The target is an Rrf2 family protein from Flavobacteriaceae, a member of a group of bacterial transcriptional regulators. Its binding site is mostly helical and brings together residues from both ends of the chain, with aromatic and aliphatic side chains lying among polar and charged ones. The binder is a 65-residue miniprotein that meets this surface mainly through its first and third helices.

Target sequence: MLSNSSKYAINAVIYLAIHSSASHRIAPKDVAEALHIPTPFLAKILQTLARKKVISSNKGPGGGFWLSDEEKQAPLMTVVEQIGEADKFIACAMGFKECSSEKPCPLHASVQPFRDNFMRELTENSIASFAQKIADKTAFLSPTE

Starting binder sequence: SEDEAAEAIVAAIYEEILGEEFPEPFLVEYRRFLREWKRRGGKSPDQFSREVAALMFDFFIRQLQ

Computed backbone of the complex, before any changes:
Amino acid sequence: MLSNSSKYAINAVIYLAIHSSASHRIAPKDVAEALHIPTPFLAKILQTLARKKVISSNKGPGGGFWLSDEEKQAPLMTVVEQIGEADKFIACAMGFKECSSEKPCPLHASVQPFRDNFMRELTENSIASFAQKIADKTAFLSPTE
Amino acid sequence: SEDEAAEAIVAAIYEEILGEEFPEPFLVEYRRFLREWKRRGGKSPDQFSREVAALMFDFFIRQLQ
């Protein structure tokens, strides 16, 4: 199961990938307002990701958070790992949930391939890849007609 | 029916992996995906589960934005 911290971190990193650059850094308050996430909670997440070198930050006037082109190429799974939630998610995706003591649920065997492919999606696709999918869908859904 | 059983499995997967209640608007996208999958003559269970997982995650990310 994906934690709330991981969900917010993924959302924030994708937002920054779409909207930020070295010359357009975004303050935690502005990210939090755009994503409707409580500012103190998001600020902690962004600081953690910057400390872990997943995203970039600058202090002082005009400071904020951003992603470099190189940082955008990291797998999305890196975000989950650096928030410290990967072990729970990996365990869940590997089927470490409790089943009946004597017989695994038949639905469990049907679920496992989807878990494996969900893990593959996070590992094989970059932050930039997901950001591009969102940007393409927005342009498609809101044509200039 | 087989399609209804598959939807129940998809709902369980969404809730198990993402930890959110299954969103009814996702069914619209899943059913559209399934029609296109069948139209393409899609047969690989591994490719099906990859594409469904991608659809779930893309939908989930859009809900956060």

All structures and effects described here come from computation, and none has been measured in an experiment. Each step makes one change to the binder and compares the result with the current lead, the best design up to that point.

We begin with Ile13Ala, in the binder's first helix, where the isoleucine rests against target Val111 and Phe114. The variant is predicted to bind far better and becomes the current lead. Alanine touches the same residues, while binder Val10 now reaches target Phe114 and binder Ser49 reaches target Pro113. Binder Leu64, meanwhile, loses its contact with target Lys7 and its backbone hydrogen bond to Asn11. The smaller side chain probably lets the binder settle more closely around Phe114.

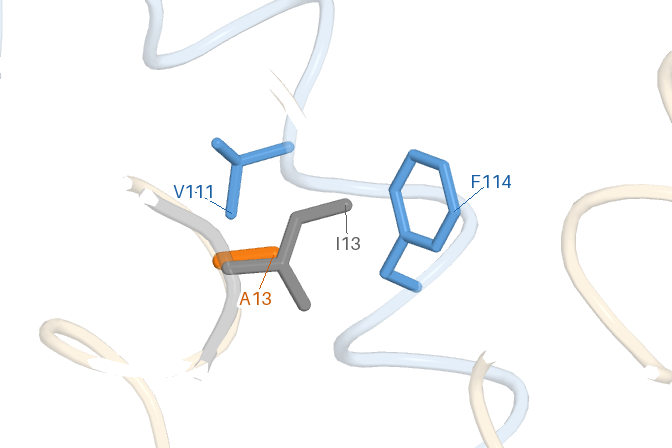
Ile13Ala beside target Val111 and Phe114, with the old side chain in gray, the new one in orange and target residues in blue. These views use one predicted model apiece and draw its polar contacts as dashes; the discussion ignores those that don't recur across predictions.

At the same position, Ala13Tyr puts a phenol ring where a methyl group meets target Val111 and Phe114. Computed binding goes down sharply, so alanine stays. The tyrosine variant cannot be placed on the target with confidence, which leaves no reliable contacts to interpret. Since both isoleucine and tyrosine fare much worse than alanine, the likely explanation is lack of room.

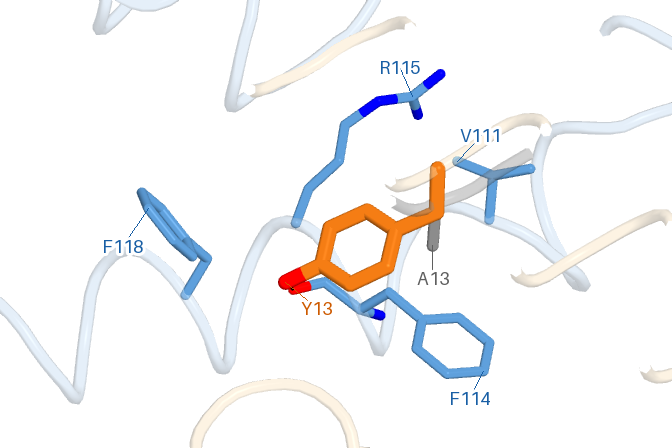
Ala13Tyr with target Val111, Phe114, Arg115 and Phe118.

In the third helix, Phe60Met replaces a ring that lies against target Lys7 and Ile10. The predicted effect is positive, and the change is carried forward. Methionine keeps both contacts and, in this model, also reaches target Leu2 and Phe118. A flexible, unbranched side chain may follow this uneven surface better than a rigid ring can.

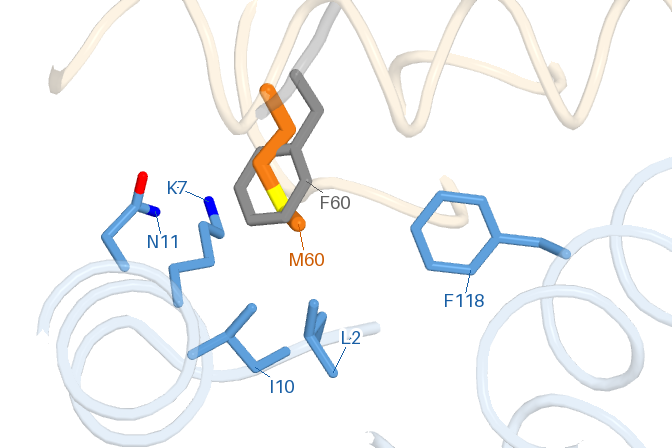
Phe60Met among target Leu2, Lys7, Ile10, Asn11 and Phe118.

About one helical turn away, Phe57Leu alters a residue that sits on a hydrophobic patch formed by target Leu76, Phe118, Leu122 and Phe130. The modelled interaction gets stronger, making this the current lead. Leucine gives up Leu76, keeps the rest and adds target Glu121, while binder Ile61 gains a contact with target Ile10. Less bulk plausibly helps the helix seat itself while the patch stays covered.

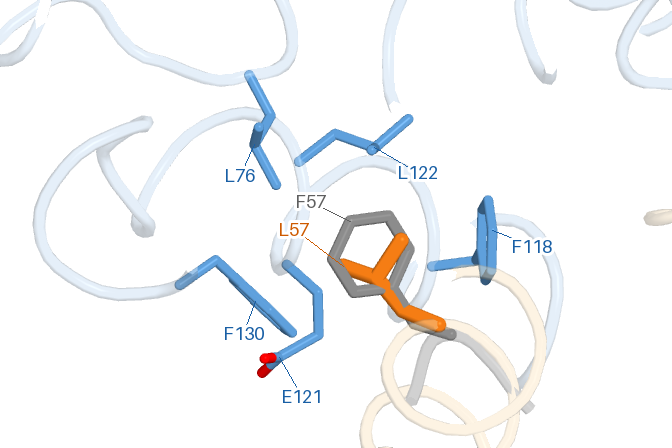
Phe57Leu with target Leu76, Phe118, Glu121, Leu122 and Phe130.

The next step is Arg50Lys, also in the third helix. The arginine touches target Asn117 and forms a salt bridge with Glu124, but it also lies near the like charge of target Arg120. Predicted binding is about the same, and the lead keeps arginine. Lysine retains only the Asn117 contact, so the loss of an attraction may be offset by relief from a repulsion.

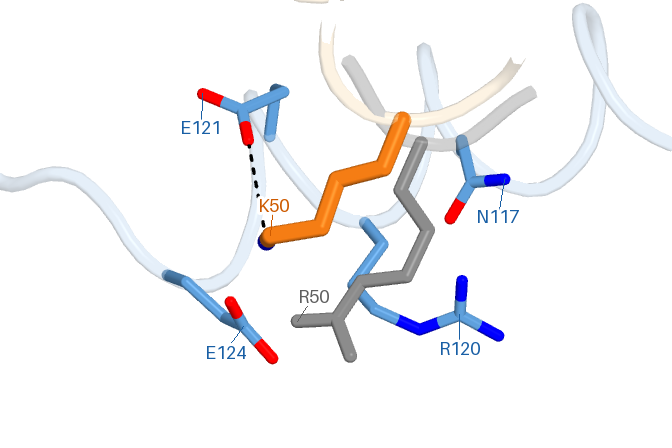
Arg50Lys near target Asn117, Arg120, Glu121 and Glu124.

Leu57Val shortens the side chain that now contacts target Phe118, Glu121, Leu122 and Phe130. The predicted effect is neutral, and leucine remains. Valine loses Glu121 but still meets the hydrophobic residues. Elsewhere, binder Met60 recovers a contact with target Phe118 that had lapsed in the lead, and binder Asp58 loses a salt bridge to target Lys137. The patch seems to accept either aliphatic residue more readily than phenylalanine.

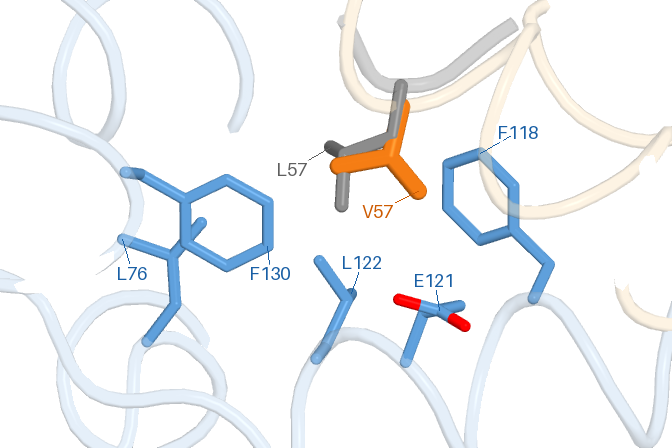
Leu57Val with target Leu76, Phe118, Glu121, Leu122 and Phe130.

Back in the first helix, Glu16Asp removes a methylene group from a residue that leans on target Val111 and Arg115 and forms a salt bridge with the latter. Computed binding holds steady, and the change is not adopted. Aspartate preserves both the packing and the salt bridge, which suggests that the long target arginine can adjust to either acid.

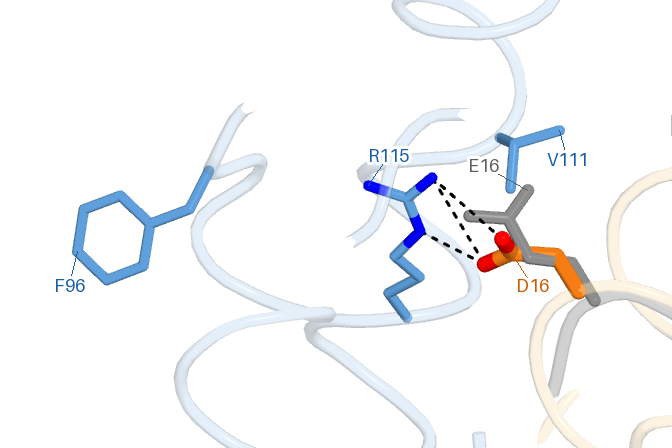
Glu16Asp alongside target Phe96, Val111 and Arg115.

Asp46Glu makes the opposite exchange in the third helix, where the aspartate only grazes target Asn117 and Arg120. The variant is predicted to bind about as well as the current lead, which stays in place. Glutamate merely brushes Asn117. With so little contact in either form, the length of this side chain probably matters little.

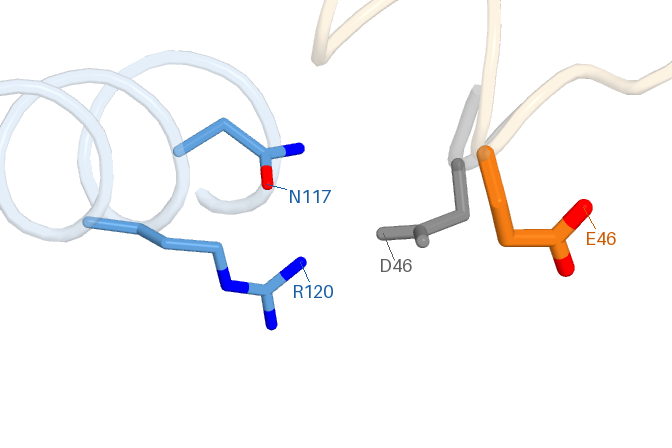
Asp46Glu near target Asn117 and Arg120.

With Ser49Val, the third helix gives up a small polar residue that sits against target Pro113 and Phe114 and hydrogen-bonds to Asn117. The modelled interaction is essentially unchanged, so serine is retained. Valine touches the same residues but cannot make the hydrogen bond, and binder Phe48 loses contact with target Phe114. The added nonpolar surface may roughly repay these losses.

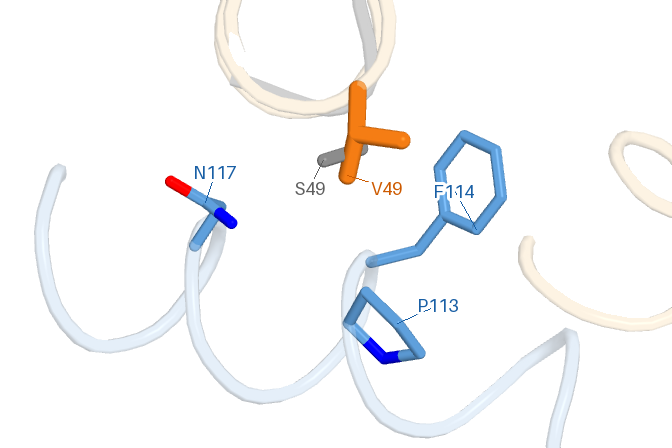
Ser49Val with target Pro113, Phe114 and Asn117.

In the loop after the first helix, Glu20Asp shortens an acid that forms a salt bridge with target Lys7. Computed binding hardly moves, and glutamate stays. Aspartate makes the same bridge, so either length appears to serve. Farther off, target Lys137 loses both its salt bridge with binder Asp58 and its closeness to the like charge of binder Arg62, effects that may cancel.

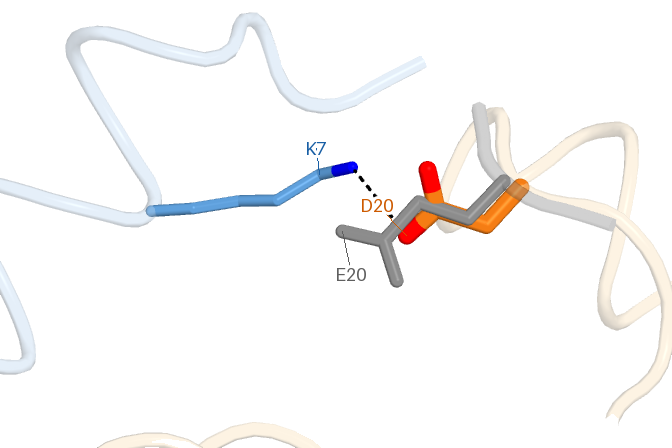
Glu20Asp beside target Lys7.

Ile9Glu introduces a charge into the first helix, where isoleucine contacts target Ser110 and Phe114. There is no appreciable predicted effect, and the lead is unchanged. Glutamate keeps Ser110 but no longer touches Phe114. Other binder residues also cover that ring, which may be why this particular contact can be spared.

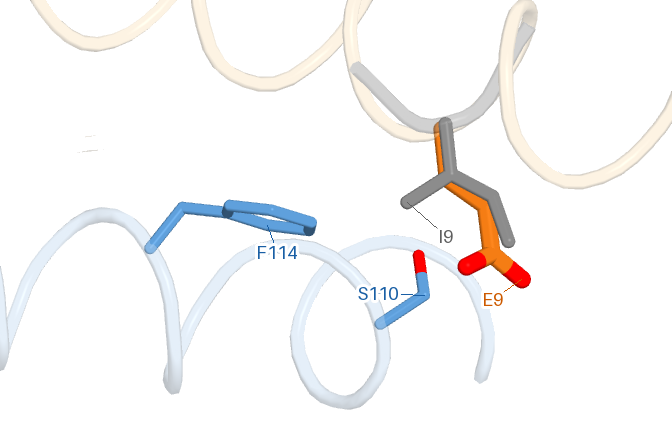
Ile9Glu with target Ser110 and Phe114.

Ile61Gln places an amide in the third helix, at a position surrounded by target Ile10, Ile14, Phe130 and Ile134. This variant is predicted to bind worse and is set aside. Glutamine keeps Phe130 and Ile134 but trades Ile10 and Ile14 for target Asn11. Binder Gln65 also loses its hydrogen bonds to Asn11, and binder Leu57 parts from target Glu121. Binder Asp46 gains a hydrogen bond to target Asn117 and a salt bridge to Arg120, apparently too little to compensate. The likely cost is a polar group in a hydrophobic pocket, together with the disturbance to its neighbours.

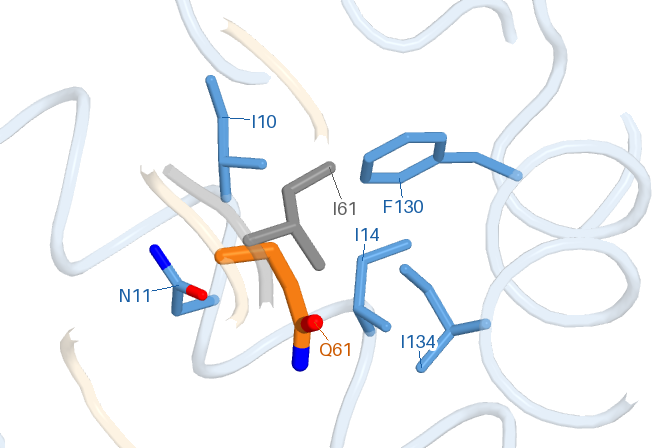
Ile61Gln among target Ile10, Asn11, Ile14, Phe130 and Ile134.

At the end of the third helix, Leu64His replaces a side chain lying against target Tyr8 and Asn11. Predicted binding stays level, and histidine is not taken forward. It keeps both contacts and adds a hydrogen bond to the backbone of target Leu35. Such a bond may bring little net gain, because both partners must first give up their bonds to water.

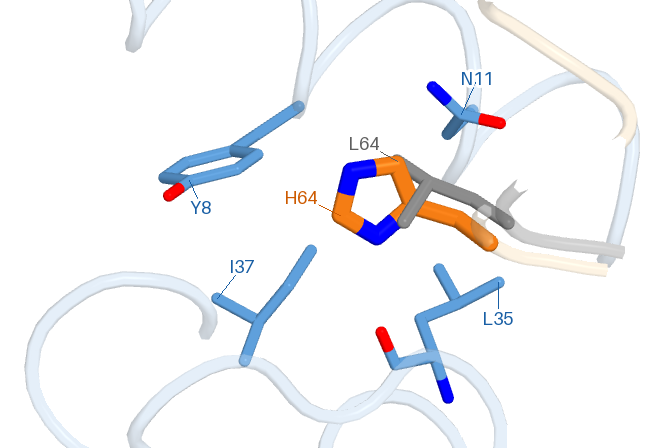
Leu64His with target Tyr8, Asn11, Leu35 and Ile37.

Leu64Gly takes the same leucine, still against target Tyr8 and Asn11, and removes its side chain altogether. Computed binding goes up, and the variant becomes the current lead. Glycine makes only glancing contact with target Asn11 and Leu35, so the contacts do not explain the gain. Perhaps leucine and histidine both crowd this spot, or glycine eases the backbone at the end of the helix.

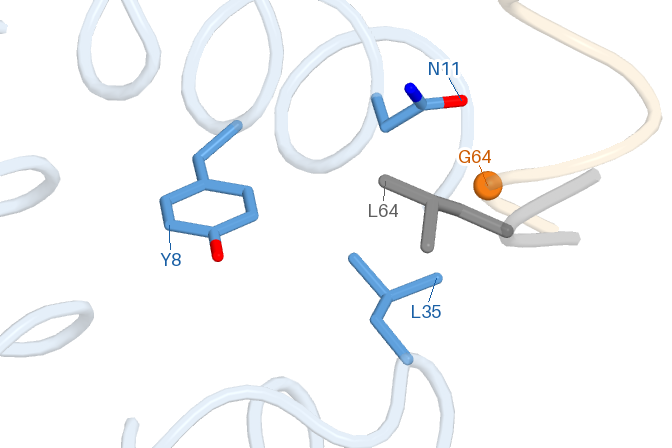
Leu64Gly near target Tyr8, Asn11 and Leu35.

Ala12Gly removes a methyl group in the first helix that touches target Leu107. The modelled interaction is about as strong as before, and alanine is kept. Glycine loses Leu107 and only skims target Val111, suggesting that the original contact contributes little.

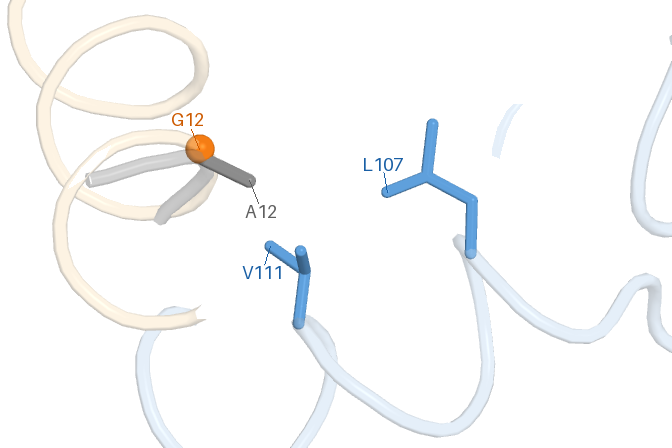
Ala12Gly beside target Leu107 and Val111.

Ile9Met exchanges the branched side chain on target Ser110 and Phe114 for a longer, more flexible one. The predicted effect is negligible, so isoleucine stays. Methionine makes the same contacts, while binder Arg62 loses its contact with target Lys137. As isoleucine, glutamate and methionine all fare alike, this position appears to be permissive.

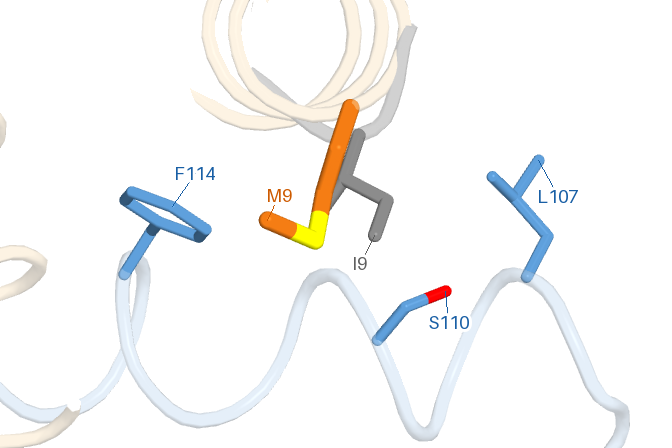
Ile9Met with target Leu107, Ser110 and Phe114.

The best design of the series combines Ile13Ala, Phe57Leu, Phe60Met and Leu64Gly. It is predicted to bind far better than the starting design, and its interface is modelled with confidence.

Final binder sequence: SEDEAAEAIVAAAYEEILGEEFPEPFLVEYRRFLREWKRRGGKSPDQFSREVAALMLDFMIRQGQ

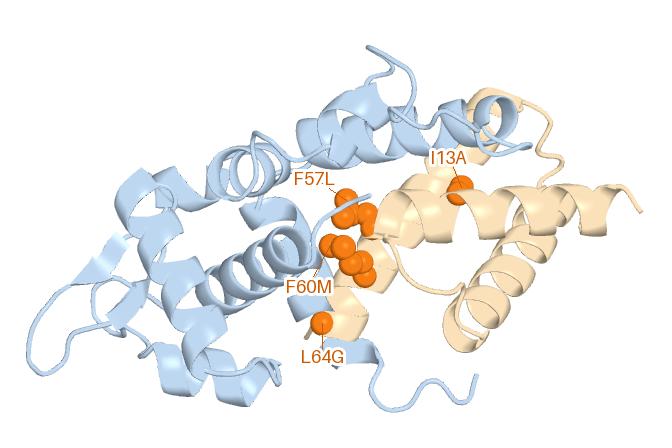
The whole final complex, with the target in pale blue, the binder in pale orange and the side chains that differ from the start as orange spheres.

Taken together, the predictions favor a binder that covers this target's hydrophobic surface with side chains of modest size. The clearest preference is at binder position 13, where alanine suits the space against target Val111 and Phe114. Along the third helix, they favor leucine or valine at 57 against target Phe118, Leu122 and Phe130, methionine at 60 against target Leu2, Lys7 and Ile10, isoleucine at 61 in the pocket formed by target Ile10, Ile14, Phe130 and Ile134, and glycine at 64.

Polar contacts border this core in the final model: binder Glu20 pairs with target Lys7, binder Ser49 with target Asn117, binder Gln65 with target Asn11, and the backbone of binder Ile17 with that of target Leu2. Binder positions 9, 12, 16, 20, 46, 49 and 50 tolerate the changes tried, many of them conservative, with no predicted gain. What the predictions argue against is bulk at 13, phenylalanine at 57 or 60, and a polar side chain such as glutamine at 61.